A phenylalanine on one of the target's helices sat among the light-chain loops of an antibody Fv, with a glutamate one helical turn away. The target was an ArsR family transcriptional regulator, or possibly one domain of it. All structures here were computed, and the effect of each mutation was judged from a predicted interface, with nothing measured.

Target sequence: MHRKIPLDNQKLFEKIGELSNISKFRIIELTQNKEISITLLAKKANLAFNKCSNYCSELENLNLVMKEKKGKNVFVKSKVNLGKLSSVLNTLSTRL

Starting Fv: VH: EVQLVESGGGLVQPGGSLRLSCAASGFTFSKYNMHWVRQAPGKGLEWVGLISPRTGKTIYDPKFQDRATISADNSKNTAYLQMNSLRAEDTAVYYCARDSPNRGLYWGQGTLVTVSS VL: DIQMTQSPSSLSASVGDRVTITCRASRDIYSALNWYQQKPGKAPKVLIYYADSLAEGVPSRFSGSGSGTDYTLTISSLQPEDFATYYCLQNLFLRKTFGQGTKVEIK

Folding the sequences together gives this model.
């Protein structure tokens, strides 16, 4: 999937806040800068494959990651940039 | 101006219930999550839970999950906390707070609940 | 859950002293950390949001710093009105977790 789906900074913060599950947040961290197959992602996140796959589907439904099937493998990449959270909050706080 | 006014505190007996109200004004109530936080005398702040008035979704700290219910009435701009099976250790000032992503929590003045026979 | 460990739990200082309070998160919270001041009998009041942004009306002697897991609140020259308890709060997730508090007493 090559279409960029914009996610405004306020909605980004709200969606991340709803992720009370540390493992789901870890998936977003691991996929920040690269596509990773669910198999490798499960290993890196210390999750069983089925649990990792379910979490990725939940994150896709929240529009926080994208999934792309390449042959038999499914790759995951974050749609959000965690490095911009500080800039988002500072920008909002300096408005009148 | 933003105002949060808690009410419904007072003296209750062990085993009883509390039902607290948080009347909000000065902002679009349905746009912000509303939290309940309590503080026992001389102790720190303890998060109880939250509600999204827009969706009705609630999240609780596990220690309160079995006996707390948070609700909201958007027509009255009011959030509620119901807690049952009260014990002496539930004695606390109960605050409601509006969650603003850019400013964190904005707090009401609190209402004291005393659980004593 | 994200645990917030605050230190010290209390301190005594003189007017004019530089006071430093630390808060450590159990994981990176991406500077989503707020500081609150609570005076006896009052509701908490925000001092600092997003680690280092001073809230409106808060004196410039208050400052925040830090990133990742380690955050600091500094009072550059302690005043008598700064007698209070200070709390840190992680603001990354909707579930809120507070530090245990630091009571600042004026000698």
């Amino acid at each position: 999937m090559h279409r960029k789906i914009p996610l405004d900074n306020q909605k980004l913060f709200e969606k991340i806040g709803e992720l009370s599950n540390i493992s789901k947040f870890r998936i977003i961290e691991l996929t920040q800068n690269k596509e990773i197959s669910i198999t490798l992602l499960a290993k890196k996140a210390n999750l069983a494959f089925n649990k990792c796959s379910n979490y990725c589907s939940e994150l896709e439904n929240l529009n926080l990651v994208m999934k792309e099937k390449k042959g038999k493998n499914v790759f995951v990449k974050s749609k959000v940039n965690l490095g911009k959270l500080s800039s988002v909050l500072n920008t909002l706080s300096t408005r009148l | 101006e933003v105002q949060l006014v808690e009410s419904g505190g007072g003296l209750v007996q062990p085993g009883g219930s509390l039902r607290l109200s948080c009347a909000a004004s000065g902002f679009t109530f349905s746009k912000y999550n509303m939290h309940w936080v309590r503080q026992a005398p001389g102790k720190g702040l303890e998060w109880v839970g939250l509600i999204s008035p827009r969706t009705g979704k609630t999240i609780y700290d596990p220690k309160f999950q079995d006996r707390a219910t948070i609700s909201a009435d958007n027509s009255k701009n009011t959030a509620y906390l119901q807690m049952n099976s009260l014990r002496a250790e539930d004695t606390a000032v109960y605050y409601c707070a509006r969650d603003s992503p850019n400013r964190g929590l904005y707090w009401g003045q609190g209402t004291l609940v005393t659980v004593s026979s | 859950d994200i645990q917030m460990t605050q230190s010290p739990s209390s301190l005594s200082a003189s007017v004019g002293d530089r006071v430093t309070i630390t808060c450590r998160a159990s994981r990176d919270i991406y500077s989503a950390l707020n500081w609150y001041q609570q005076k006896p009998g009052k509701a908490p009041k925000v001092l600092i949001y997003y680690a280092d942004s001073l809230a409106e009306g808060v004196p410039s002697r208050f400052s925040g710093s830090g990133s990742g897991t380690d955050y600091t609140l500094t009072i550059s020259s302690l005043q008598p009105e700064d007698f209070a308890t200070y709390y840190c709060l992680q603001n990354l997730f909707l579930r809120k977790t507070f530090g245990q508090g630091t009571k600042v007493e004026i000698k």

Heavy-chain residues carry the prefix H:, light-chain residues L:, and target residues none. Numbering runs sequentially along each chain.

The phenylalanine was F25, and the glutamate E29. In the starting model, L:R27 and L:Y30 of CDR-L1 reached both, while L:L92 and L:F93 of CDR-L3 also rested on F25. Nearby, L:L94 lay over G17 and E18. CDR-L2 met L89 and N90, and H:P101 of CDR-H3 touched F13. This design was the initial lead, and each candidate was built on the current lead and compared with it.

The first candidate combined H:K57R + L:L92V, and predicted affinity fell sharply. H:K57, in CDR-H2, had only grazed E18, whereas L:L92 had leaned on F25. The candidate had no reliable pose from which to read new contacts. Valine is shorter than leucine and may have fallen short of the ring, but the two mutations could not be judged separately.

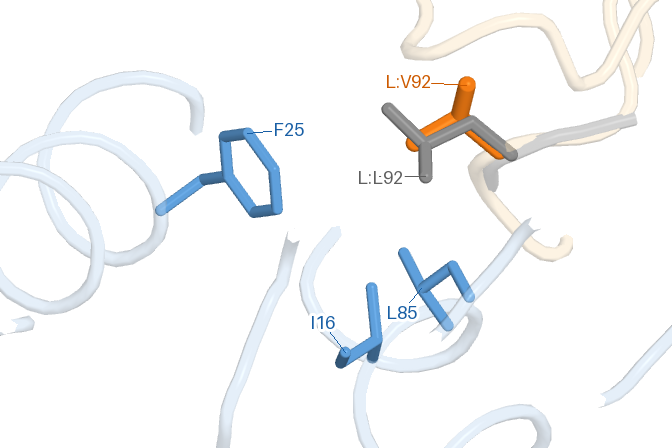
L:L92V overlaid on the lead's pose near I16, F25 and L85, with the old side chain in gray, the new one in orange and target residues in blue. Throughout, dashed lines are the polar contacts of just the one model drawn; only those that persist from model to model count as bonds in the text.

L:Y30V was predicted to be severely damaging. The tyrosine had lain against F25, E29 and L82 while hydrogen bonding to E29, and with valine the complex could not be placed with confidence. A small aliphatic side chain offers neither a broad ring nor a hydroxyl, so it probably gave up both roles.

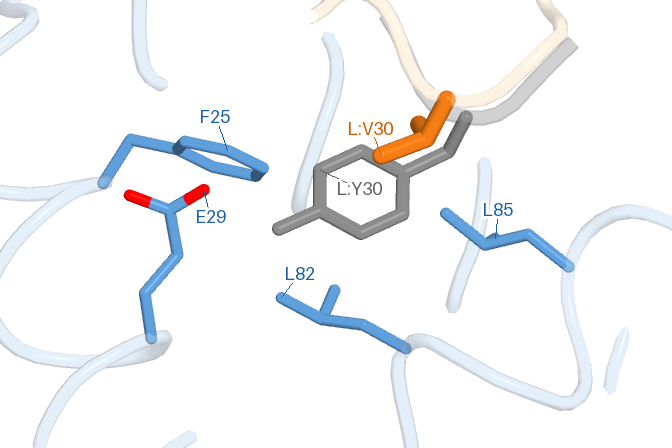
L:Y30V superimposed on the lead's pose, with F25, E29, L82 and L85.

With L:R27L, predicted affinity dropped. Arginine had run alongside I22 and F25 and ended in a salt bridge with E29. The leucine model was too uncertain to show what survived. Leucine can cover nonpolar surface but has nothing to offer a carboxylate, a plausible reason for the loss.

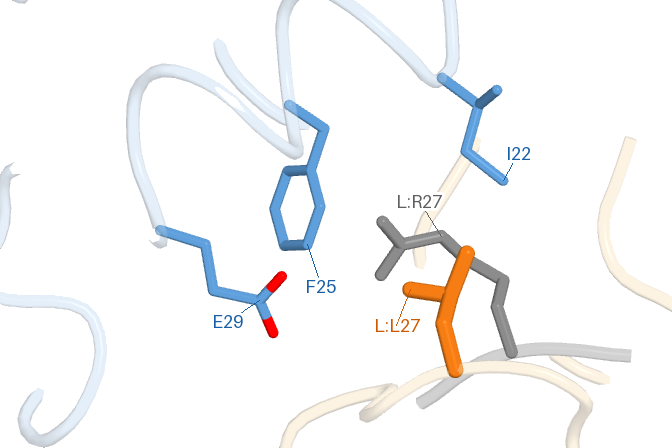
L:R27L beside I22, F25 and E29.

The pair L:R27T + L:F93K was predicted to be harmful, and it yielded no trustworthy pose. Threonine was probably too short to reach E29 as arginine had, while lysine put a charge where the CDR-L3 phenylalanine had met F25. Either could have accounted for the decline.

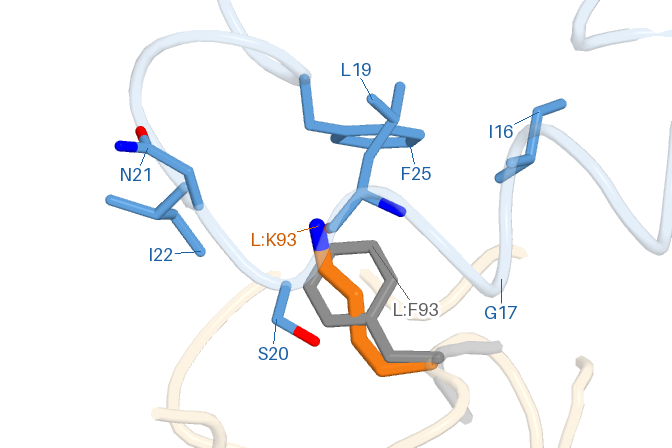
L:F93K placed on the lead's pose among I16, G17, S20, I22 and F25.

H:N102Q + L:F93N also lowered predicted affinity. In CDR-H3, H:N102 had made only glancing contact with L89, and glutamine lengthened it by a carbon. At L:93, a small polar amide replaced the ring that had rested on F25. That looked like the greater chemical disturbance, although the pairing and an unresolved pose left the blame open.

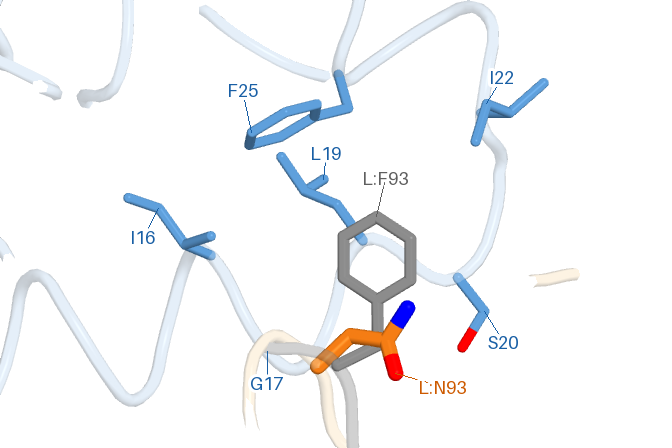
L:F93N set into the lead's pose near I16, G17, I22 and F25.

A large predicted loss followed L:Y30R + L:F93H, and no dependable arrangement of the complex emerged. Both mutations removed aromatic residues that had pressed on F25. Arginine could in principle pair with E29, and histidine is still a ring, but together these more polar residues apparently could not stand in for the originals.

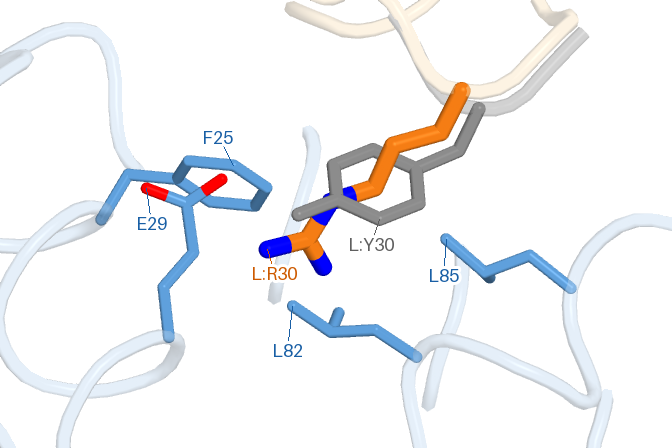
L:Y30R overlaid on the lead's pose, facing F25, E29, L82 and L85.

L:Y50G + L:L92T was predicted to be highly damaging. L:Y50 of CDR-L2 had covered L89, and glycine left no side chain to do so. Threonine shortened the neighbor of F25 at L:92 and made it more polar. The pose became uncertain, perhaps because nonpolar packing was stripped from separate parts of the site at once.

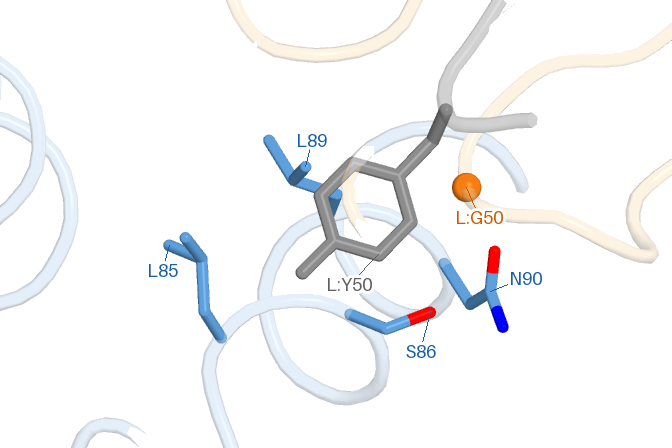
L:Y50G with L85, S86, L89 and N90.

Predicted affinity fell steeply with L:Y30I. Like valine, isoleucine gave no convincing pose in place of the tyrosine's contacts with F25, E29 and L82. Extra aliphatic bulk was thus no remedy, which suggested that the position needed the flat ring, the hydrogen bond to E29, or both.

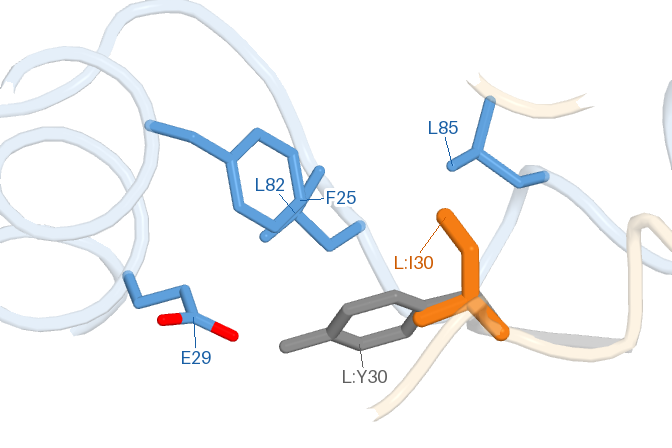
L:Y30I superimposed on the lead's pose beside F25, E29, L82 and L85.

H:P101R raised predicted affinity. Proline had simply rested on F13, while arginine kept that packing and added a hydrogen bond to the F13 backbone. Its long side chain can lie along a ring and still present polar donors, which probably suited this spot. Across the interface, L:F93 gained contact with I16. This candidate became the current lead.

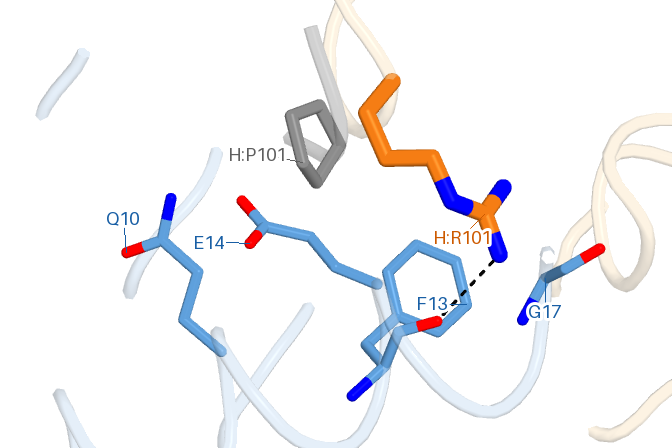
H:P101R next to Q10, F13, E14 and G17.

On that background, L:F93H alone was predicted to be very harmful. The phenylalanine had been nestled among I16, I22 and F25, and the histidine variant could not be docked with any certainty. With no other mutation involved, the loss belonged to this position. A smaller, more polar ring seemed a poor match for such hydrophobic neighbors.

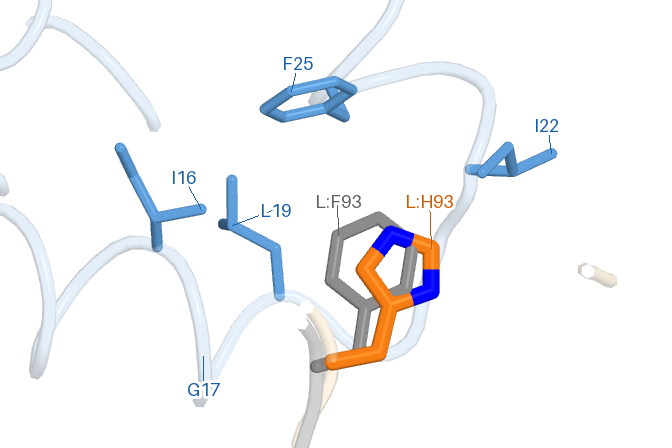
L:F93H placed on the lead's pose amid I16, G17, L19, I22 and F25.

L:F93Q brought a steep fall in predicted affinity as well, again without a credible pose. Glutamine is flexible and ends in an amide that needs hydrogen-bond partners, which the side chains of I16, I22 and F25 cannot supply. A preference for a large nonpolar residue here fitted the earlier lysine and asparagine candidates too.

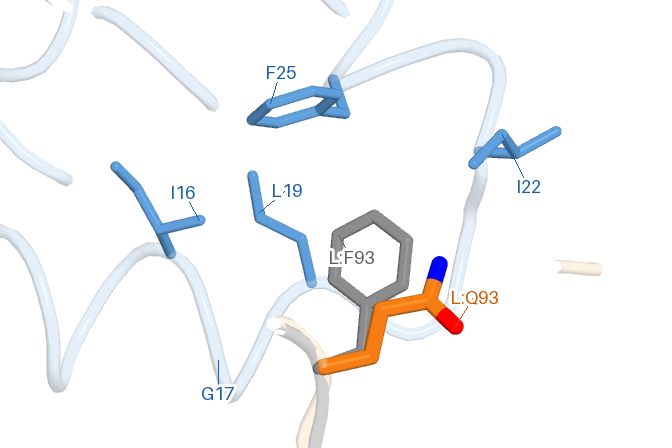
L:F93Q overlaid on the lead's pose near I16, G17, L19, I22 and F25.

L:L94M was predicted to do serious damage. Leucine had lain over G17 and E18, with a backbone-to-backbone hydrogen bond to G17, and methionine left the binding mode undetermined. Since methionine is also hydrophobic and has the same backbone groups, the contacts did not explain so large an effect.

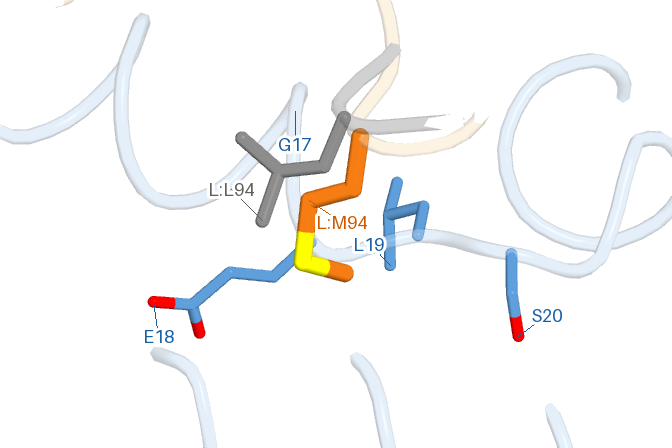
L:L94M set into the lead's pose beside G17, E18, L19 and S20.

The framework mutation L:Y49Q was predicted to be tolerated, with essentially no change. Neither tyrosine nor glutamine held a steady contact with the target, so there was probably little to lose or gain. Elsewhere, L:R27 slipped away from I22 without evident cost. The current lead kept its tyrosine.

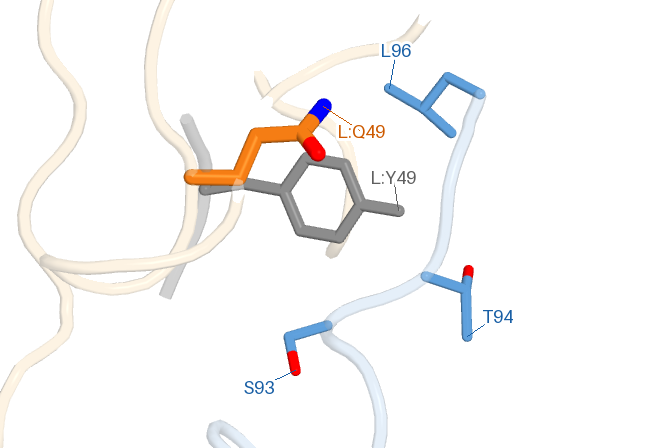
L:Y49Q with S93, T94 and L96.

H:N102Y + H:R103G cut predicted affinity drastically. In the current lead, H:N102 lay against F13 and H:R103 just brushed T94, but the candidate gave no pose worth interpreting. Tyrosine may have crowded F13, or glycine may have loosened the CDR-H3 loop that carried H:R101. The pair could not distinguish these possibilities.

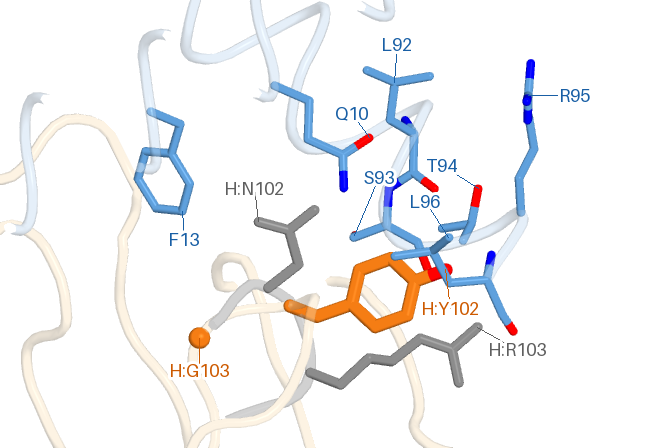
H:N102Y + H:R103G superimposed on the lead's pose near Q10, F13, S93 and T94.

L:R27H was predicted to be strongly advantageous. Histidine kept the arginine's packing on I22 and F25, and exchanged the salt bridge for a hydrogen bond and close packing with E29. The framework residue L:I2 also came into contact with I22. A compact ring with a polar nitrogen apparently served both the hydrophobic patch and the carboxylate, whereas leucine had no donor and threonine had little reach. This became the current lead.

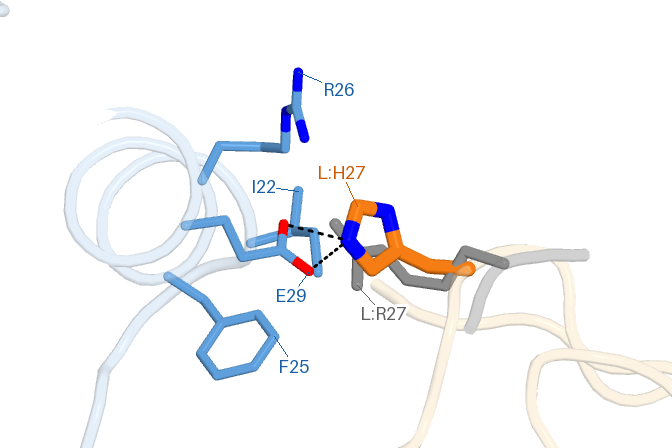
L:R27H alongside I22, F25, R26 and E29.

Predicted affinity declined with L:H27F. Phenylalanine still lay on I22 and F25, but both the hydrogen bond and the packing with E29 disappeared, and a new contact between H:N102 and I5 did not compensate. Because the pose remained interpretable, this was a useful comparison: a ring alone was not enough, and histidine's advantage probably depended on engaging E29.

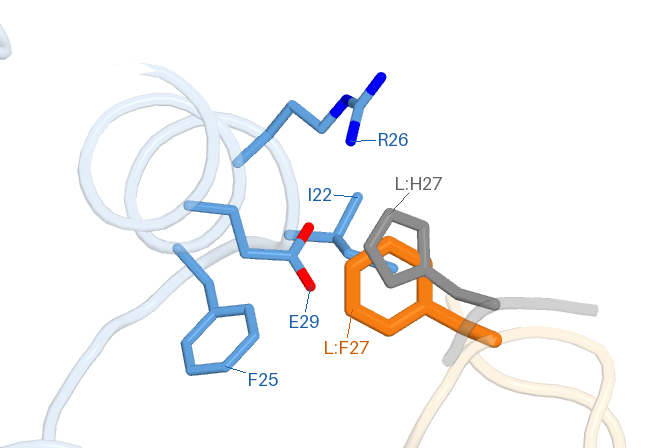
L:H27F beside I22, F25, R26 and E29.

L:D28N + L:L94Y was predicted to be helpful. At L:28 in CDR-L1, asparagine only skimmed F25 and E29, as aspartate had, though it removed a negative charge near the glutamate. Tyrosine at L:94 preserved the backbone bond to G17 and the packing on G17 and E18. It added a hydrogen bond to E14 and, through its backbone, one to S20, while L:S53 gained a bond to the S93 backbone. A rigid ring with a hydroxyl can do things that leucine and methionine cannot, but neither mutation was tested alone, so the credit stayed with the pair. Both were carried into the current lead.

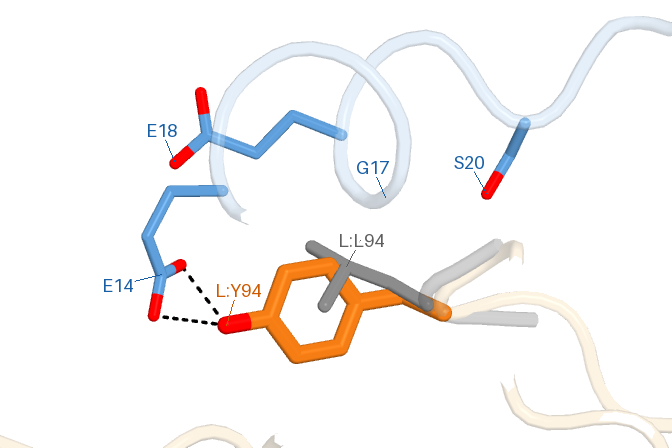
L:L94Y with E14, G17, E18 and S20.

With L:H27F + L:L92Q, predicted affinity plunged and the pose was no longer well defined. Phenylalanine again removed the group that bonded to E29, and glutamine put a polar amide where leucine had touched I16 and F25. The fall was larger than for L:H27F alone, hinting at a cost from L:L92Q, although the two candidates came from different leads.

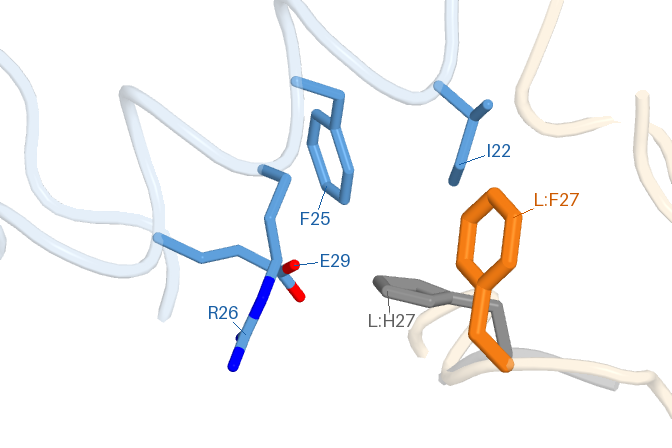
L:H27F overlaid on the lead's pose near I22, F25, R26 and E29.

The best design overall carried H:P101R + L:R27H + L:D28N + L:L94Y. Its predicted affinity was far above that of the start, and its interface was modelled with confidence.

Final Fv: VH: EVQLVESGGGLVQPGGSLRLSCAASGFTFSKYNMHWVRQAPGKGLEWVGLISPRTGKTIYDPKFQDRATISADNSKNTAYLQMNSLRAEDTAVYYCARDSRNRGLYWGQGTLVTVSS VL: DIQMTQSPSSLSASVGDRVTITCRASHNIYSALNWYQQKPGKAPKVLIYYADSLAEGVPSRFSGSGSGTDYTLTISSLQPEDFATYYCLQNLFYRKTFGQGTKVEIK

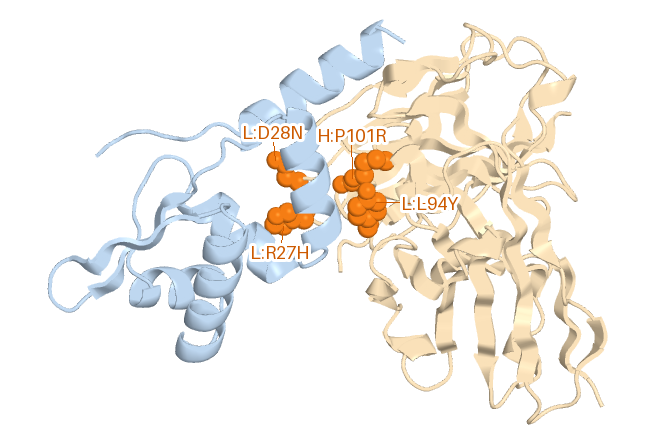
The final complex, with the target in pale blue, the binder in pale orange and side chains that differ from the start as orange spheres.

Taken together, the predictions favored a binder that surrounded F25 with rings and nonpolar side chains while hydrogen bonding to E29. That meant histidine at L:27, tyrosine at L:30, and phenylalanine at L:93 against I16, I22 and F25. Leucine at L:92 and tyrosine at L:50, the latter over L89, appeared worth keeping, although they were only ever changed alongside other residues. Around this core, the models preferred arginine at H:101 for F13 and its backbone, and tyrosine at L:94, together with asparagine at L:28, for the stretch from E14 to S20.

The predictions argued against aliphatic residues at L:30, polar ones at L:93, side chains at L:27 unable to bond to E29, and methionine at L:94. Changing H:N102 and H:R103 together was also disfavored, while L:49 accepted glutamine. Where the modelled interface improved, it kept the existing packing and added to it, with polar groups placed to meet the target's glutamates or backbone.